User: What surface does the binder cover on this anti-sigma factor antagonist from Chlamydiota? The binder is a 63-residue minibinder.

Target: MGVGLRIELEEVEQRVILRIDGRIDAASAPILDRKINSLIDEQHTHLILDFTRTDYLSSAGMRVLLSAIKKLKPQKGGVVLFGASEEVLEVIRMAGFDKIFRIYSSEKEALQHQSPSK

Starting binder: NSEESEEELSEEEERERAKEKVLNALRKILRRLMKRAREGSEEIREEIEDLKGMIIDVEELFQ

Folding the sequences together gives this model.
């Protein structure tokens, strides 16, 4: 049975971007969780999530994101988002998560703040 | 300027304000959902459990 979520991984400037397409809801949130945990297991400490094509974010999805931040904090890592629609941003702001995630409007801005400073 | 001695205190104050804002927002959402849960939707109960879990996670994140 297909869920409405697809995630592609792309390496840009030695960073991994998770390109999210579709809905992050109770049925699909485990897919995002597995991808994130796989990256953490591969020792990626700074995750960049592309929300440009994300249609919906549920409480289950927000839990997955918060769990990732919690796992990455001891490694001094974190989660950054870019490209969220107004609808998704409203959900994030309603929960106050704009104080926990760094959220940018574009990929360029997200990469500038996650550059390994060369 | 005497603010050099308060610069770390300002950072801790900013962290504490961010923690409080996130927790307050989550608690408000939780209260609204709990009022509506008396009207019986199982979907609301799952959201309530997610919100309760997120409150705990936020408390741990900012400890």
């Amino acid at each position: 049975m297909g869920v409405g979520l697809r995630i592609e991984l792309e390496e840009v400037e030695q960073r991994v971007i998770l390109r999210i397409d579709g809905r992050i809801d109770a049925a699909s949130a485990p897919i995002l969780d597995r991808k994130i945990n796989s990256l953490i297991d591969e020792q990626h400490t700074h995750l960049i999530l592309d929300f440009t094509r994300t249609d919906y974010l549920s409480s289950a999805g927000m839990r997955v994101l918060l769990s990732a931040i919690k796992k990455l904090k001891p490694q001094k890592g974190g989660v950054v988002l870019f490209g969220a629609s107004e609808e998704v941003l409203e959900v994030i702001r309603m929960a106050g998560f704009d104080k926990i995630f760094r959220i940018y409007s574009s990929e360029k801005e997200a990469l500038q703040h996650q550059s390994p400073s060369k | 300027n005497s603010e050099e001695s308060e610069e770390e205190l300002s950072e801790e104050e900013e962290r504490e304000r961010a923690k409080e804002k996130v927790l307050n927002a989550l608690r408000k959402i939780l209260r609204r959902l709990m009022k509506r849960a008396r009207e019986g939707s199982e979907e609301i109960r799952e959201e309530i459990e997610d919100l309760k879990g997120m409150i705990i996670d936020v408390e741990e994140l900012f400890q």

Model: It covers a mostly helical patch. Binder helix 1 lies against the largely nonpolar stretch from target M94 to I100. Helix 2 runs from target S59 past M62, L66 and I69, beside the positively charged R63, K70 and K73. All structures and binding effects here are computed, with none measured. Each mutant is compared with the parent, the best design up to that point.

User: Do L26Q and D50Q together tend to improve or spoil binding?

Model: They are predicted to spoil it, so the parent stays. Binder L26 rests on target A95 and F97, while D50 hydrogen-bonds to target S59 and forms a salt bridge with R63. The mutant has no reliable modelled placement. Burying a polar glutamine at 26 is a plausible cause, but the edits cannot be separated.

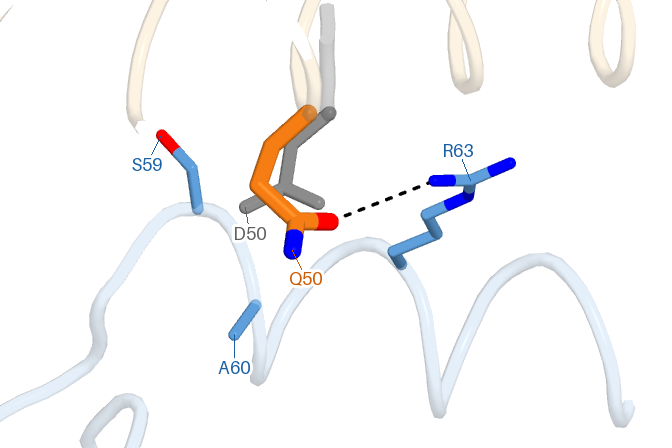
D50Q beside target S59, A60 and R63, with the old side chain gray, the new one orange and target residues blue. The close-ups each come from a single predicted structure, whose polar contacts are dashed; the text counts only contacts that most of the models share.

User: True or false: E59K would outperform the parent.

Model: False, the predictions tie, and the edit is dropped. Neither side chain at binder position 59 keeps contact with the target, which probably explains why reversing the charge matters little.

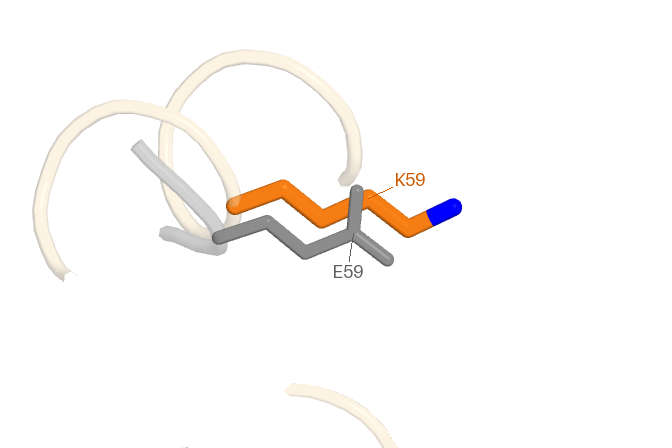
E59K, with no target residue near enough to draw.

User: Do V22T and R36A improve the fit?

Model: No, predicted binding worsens, and neither is kept. Binder V22 nestles against target G96, F97, K99 and I100, whereas R36 has no lasting contact. The mutant's position on the target is uncertain. Threonine may bring an unwelcome hydroxyl into a greasy spot, though R36A could also contribute.

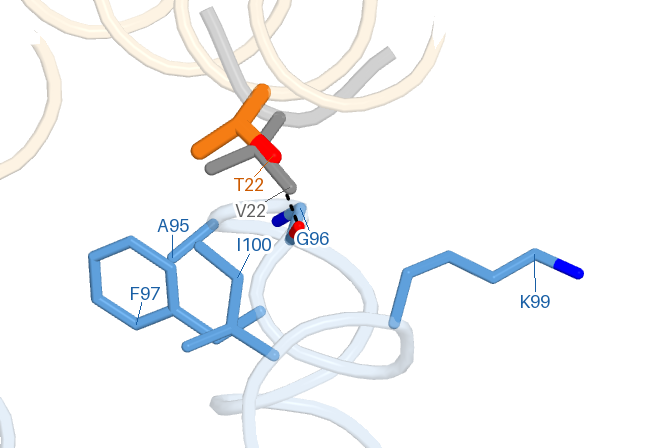
V22T among target A95, G96, F97, K99 and I100.

User: True or false: with F62Y, the binder no longer binds as well.

Model: False, it is expected to bind about as well, and the parent stays. Binder F62 leans on target I100, while tyrosine only grazes K73, K99 and I100. This edge position seems to tolerate a hydroxyl without profiting from it.

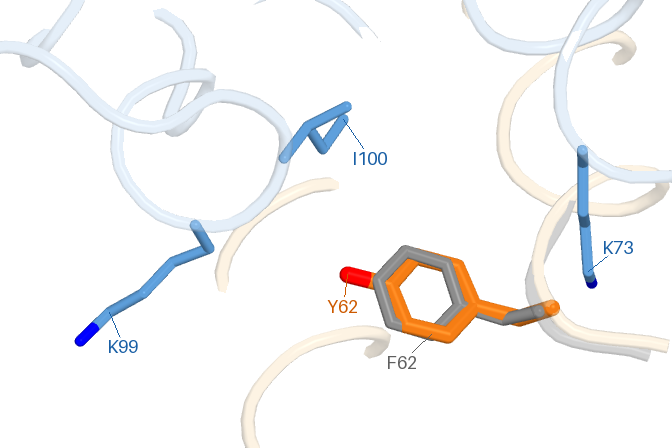
F62Y near target K73, K99 and I100.

User: Is the L51F mutant a stronger binder?

Model: Yes, it is predicted to be stronger and becomes the parent. Leucine hardly reaches target S59, whereas phenylalanine settles against S59 and M62. The larger ring probably fills space that leucine leaves open.

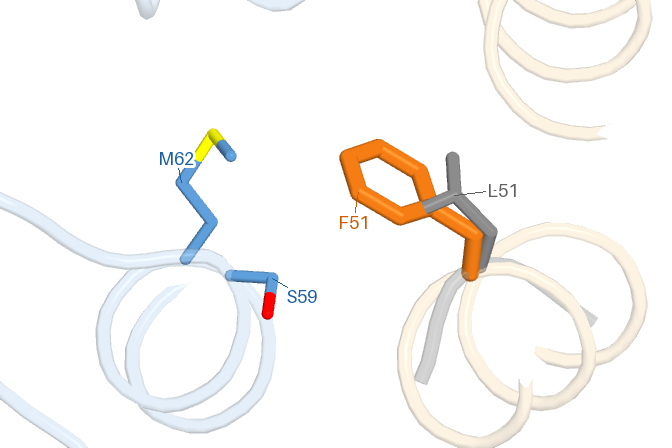
L51F beside target S59 and M62.

User: Does D50M cost us anything in binding?

Model: No, it gains predicted binding and is carried forward. Aspartate forms hydrogen bonds with target S59 and the A60 backbone, plus the R63 salt bridge. Methionine gives these up and lies across all three residues, while binder E47 picks up a hydrogen bond to S59. Binder F51 loses contact with target M62, and binder M54 with S59. Nonpolar coverage may be worth more here than a charge pair, since burying a charge means stripping away its water.

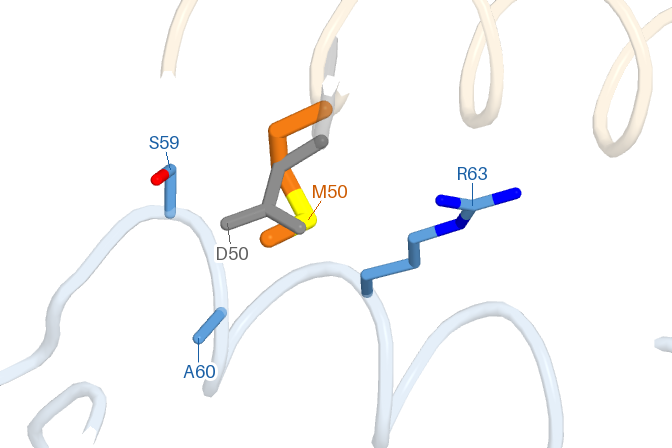
D50M against target S59, A60 and R63.

User: Does V22I tend to help or harm binding?

Model: It seems to do neither in the predictions, so valine stays. Isoleucine keeps the contacts with target F97, K99 and I100 and adds G96. Both side chains are branched and nonpolar, and valine is apparently large enough.

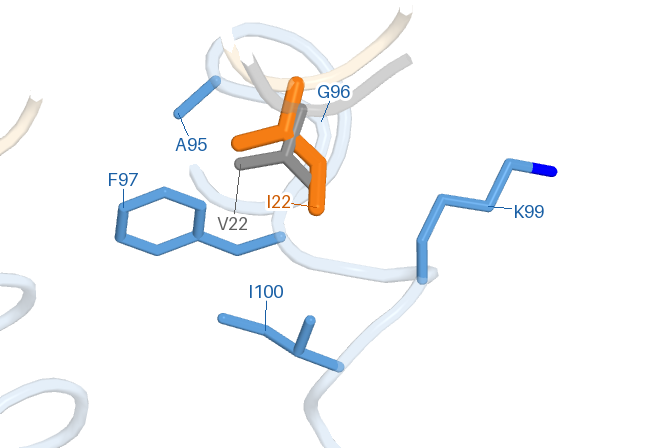
V22I among target A95, G96, F97, K99 and I100.

User: True or false: F51I would outperform the parent.

Model: False, the computed result is about even, and F51 stays. Isoleucine only brushes target S59, and contacts from binder I29 to target M94 and binder L61 to target K73 disappear. The contacts don't explain the tie, which cautions against treating the ring as essential.

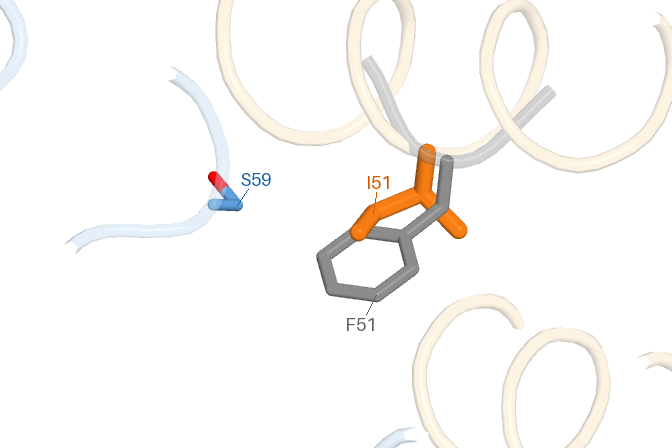
F51I beside target S59.

User: Does E60N improve complementarity?

Model: No, predicted binding worsens sharply, and the edit is rejected. Binder E60 lies along target K70 and forms a salt bridge with it. The shorter, neutral asparagine makes no lasting contact, suggesting that glutamate's charge, reach or both matter greatly.

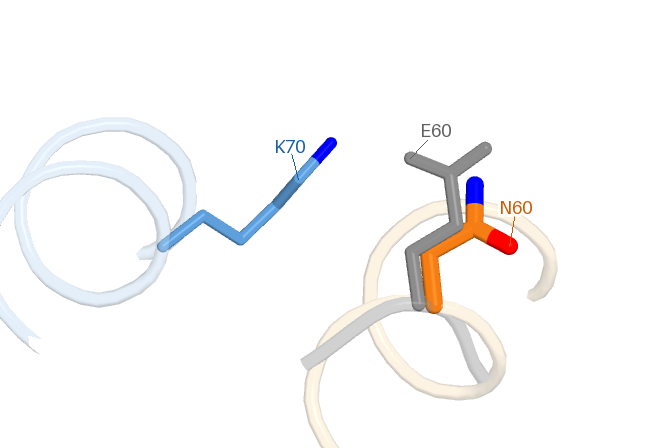
E60N near target K70.

User: True or false: with G53Y, the binder no longer binds as well.

Model: True, it is predicted to bind less well, so glycine stays. Binder G53 scarcely meets target R63. Tyrosine presses against it, and binder V22 gains contact with target G96. Despite the added contact, the ring may crowd the arginine.

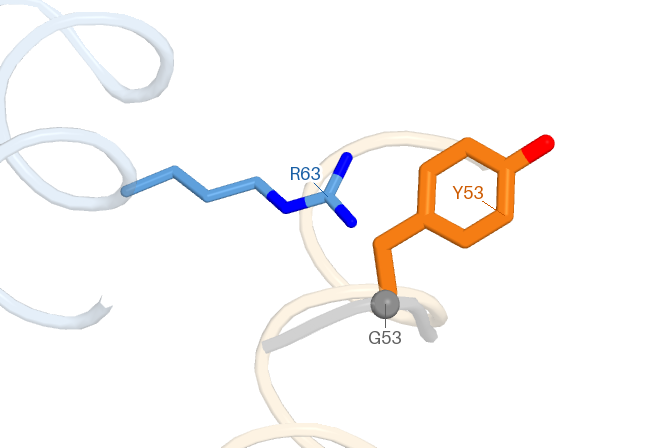
G53Y beside target R63.

User: Is the G53Q mutant a stronger binder?

Model: No, it is modelled as weaker and is set aside. Glutamine also rests against target R63, where glycine leaves room. That a flexible polar side chain loses too suggests a problem of bulk.

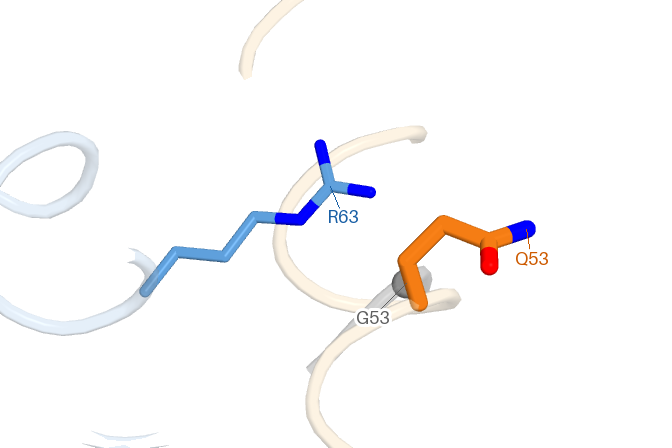
G53Q beside target R63.

User: Do K21Q and G53L cost us anything?

Model: Yes, predicted binding falls, and both are dropped. Glutamine at binder position 21 keeps the contact with target K99 while removing a nearby positive charge. Leucine at 53 meets target R63, as tyrosine and glutamine do. Crowding there would fit all three mutants, but K21Q's own effect is unknown.

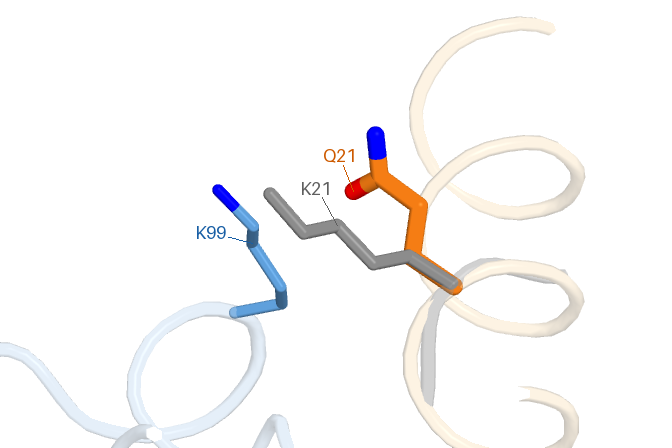
K21Q beside target K99.

User: Does R32P tend to improve or spoil binding?

Model: It is predicted to improve it, and this mutant becomes the parent. Neither side chain at binder position 32 holds a target contact, although binder M54 regains its contact with target S59. Proline usually disrupts helices and might shift helix 1, but the contacts leave the gain largely unexplained.

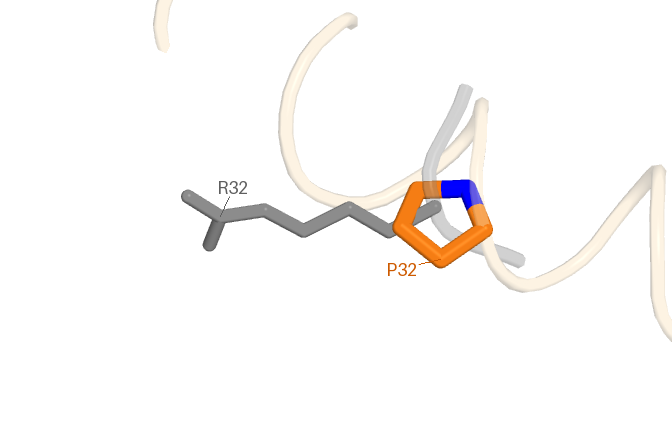
R32P, with no target residue near enough to draw.

User: True or false: the mutant with E49D and F62L would outperform the parent.

Model: False, it is predicted to do far worse, and the parent stays. Binder position 49 only skims target R63 before and after, and position 62 does the same with K73. These contacts don't account for the drop. Aspartate suits helices less than glutamate, and leucine lacks the ring, but neither edit can be singled out.

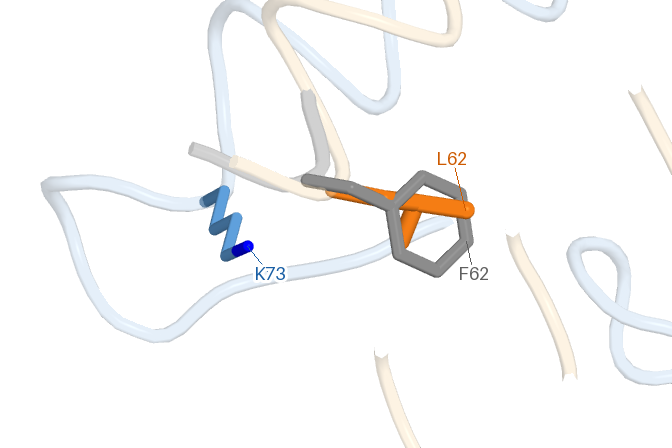
F62L near target K73.

User: Do A18I and K21I improve the fit?

Model: Yes, predicted binding improves, and both are carried forward. Binder A18 hardly reaches target K99, and binder K21 puts a like charge near it. Both isoleucines rest against K99, while binder V22 loses that contact. Covering the lysine's hydrocarbon stem and relieving repulsion could each help, so the credit belongs to the pair.

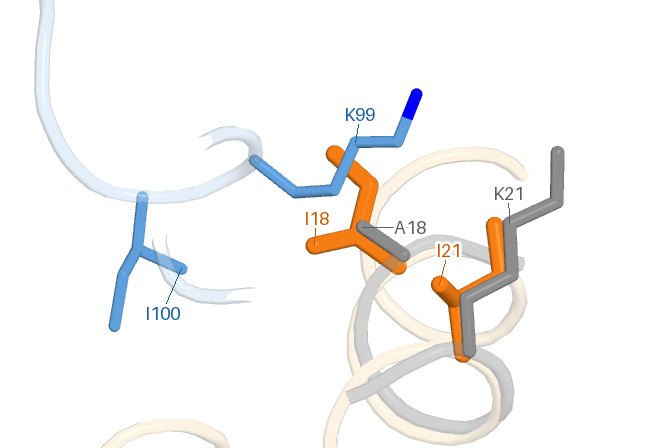
A18I and K21I near target K99 and I100.

User: True or false: with E12K, the binder no longer binds as well.

Model: False, predicted binding holds about level, and the parent is unchanged. Binder position 12 has no regular target contact with either charge, so it probably contributes little.

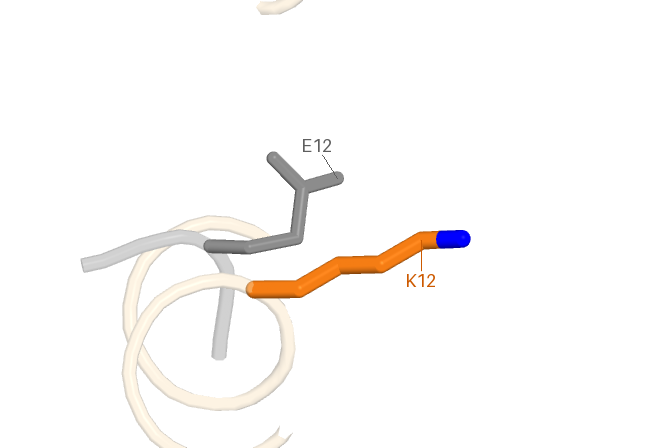
E12K, with no target residue near enough to draw.

User: Is the E14R mutant a stronger binder?

Model: No, it is expected to bind about as well, and it is not kept. Neither glutamate nor arginine at binder position 14 engages the target consistently, which fits the lack of effect.

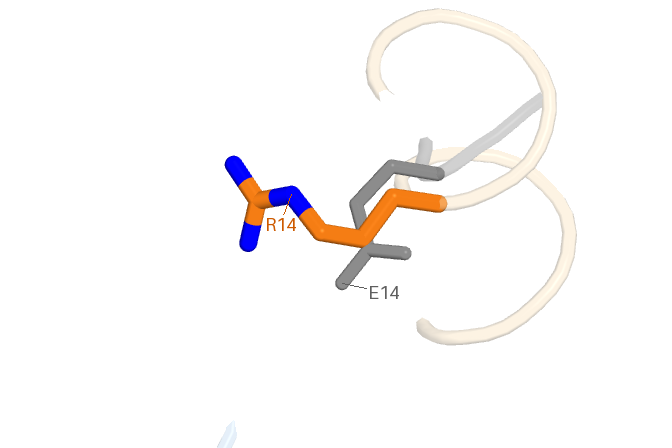
E14R, with no target residue near enough to draw.

User: Which design is best overall?

Model: The one carrying A18I, K21I, R32P, D50M and L51F. It is predicted to bind far better than the start, with a confidently modelled interface.

Final binder: NSEESEEELSEEEERERIKEIVLNALRKILRPLMKRAREGSEEIREEIEMFKGMIIDVEELFQ

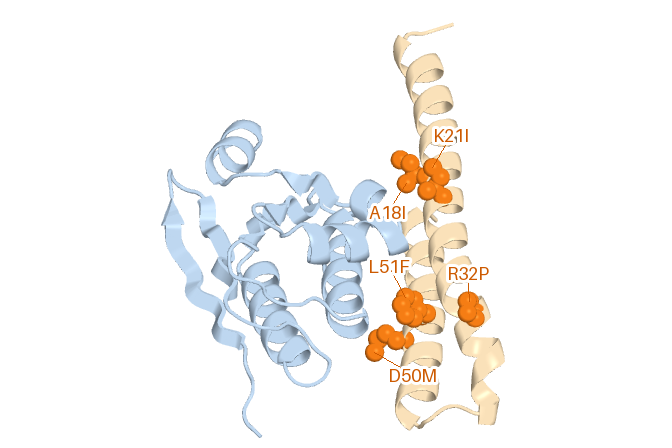
The final complex, with the target pale blue, the binder pale orange and side chains that differ from the start as orange spheres.

User: What does this target want from a binder?

Model: The predictions favor a nonpolar core with acidic residues alongside. On binder helix 1, V22, A25, L26 and I29 cover target M94, A95 and F97, with isoleucine equally acceptable at 22. Isoleucines at 18 and 21 together suit target K99.

On helix 2, methionine is favored over aspartate at 50, against target S59, A60 and R63, with binder E47 hydrogen-bonding to S59. Position 51 takes phenylalanine or, alongside M50, isoleucine. Binder M54, V58, L61 and F62 extend the nonpolar face over target M62, L66, I69, F97 and I100, though of these only 62 is varied. Binder D57 pairs with target R63 and K70, and E60 with K70, where the evidence for keeping a salt bridge is clearest. Proline at 32 is favored for unclear reasons and is no general rule for helices.

The predictions argue against replacing E60 with a short neutral residue or adding bulk at G53. They also disfavor polar residues at 22 and 26 and the combination of E49D with F62L, though that evidence comes only from paired edits. Charge reversals at binder positions 12, 14 and 59 offer no predicted gain.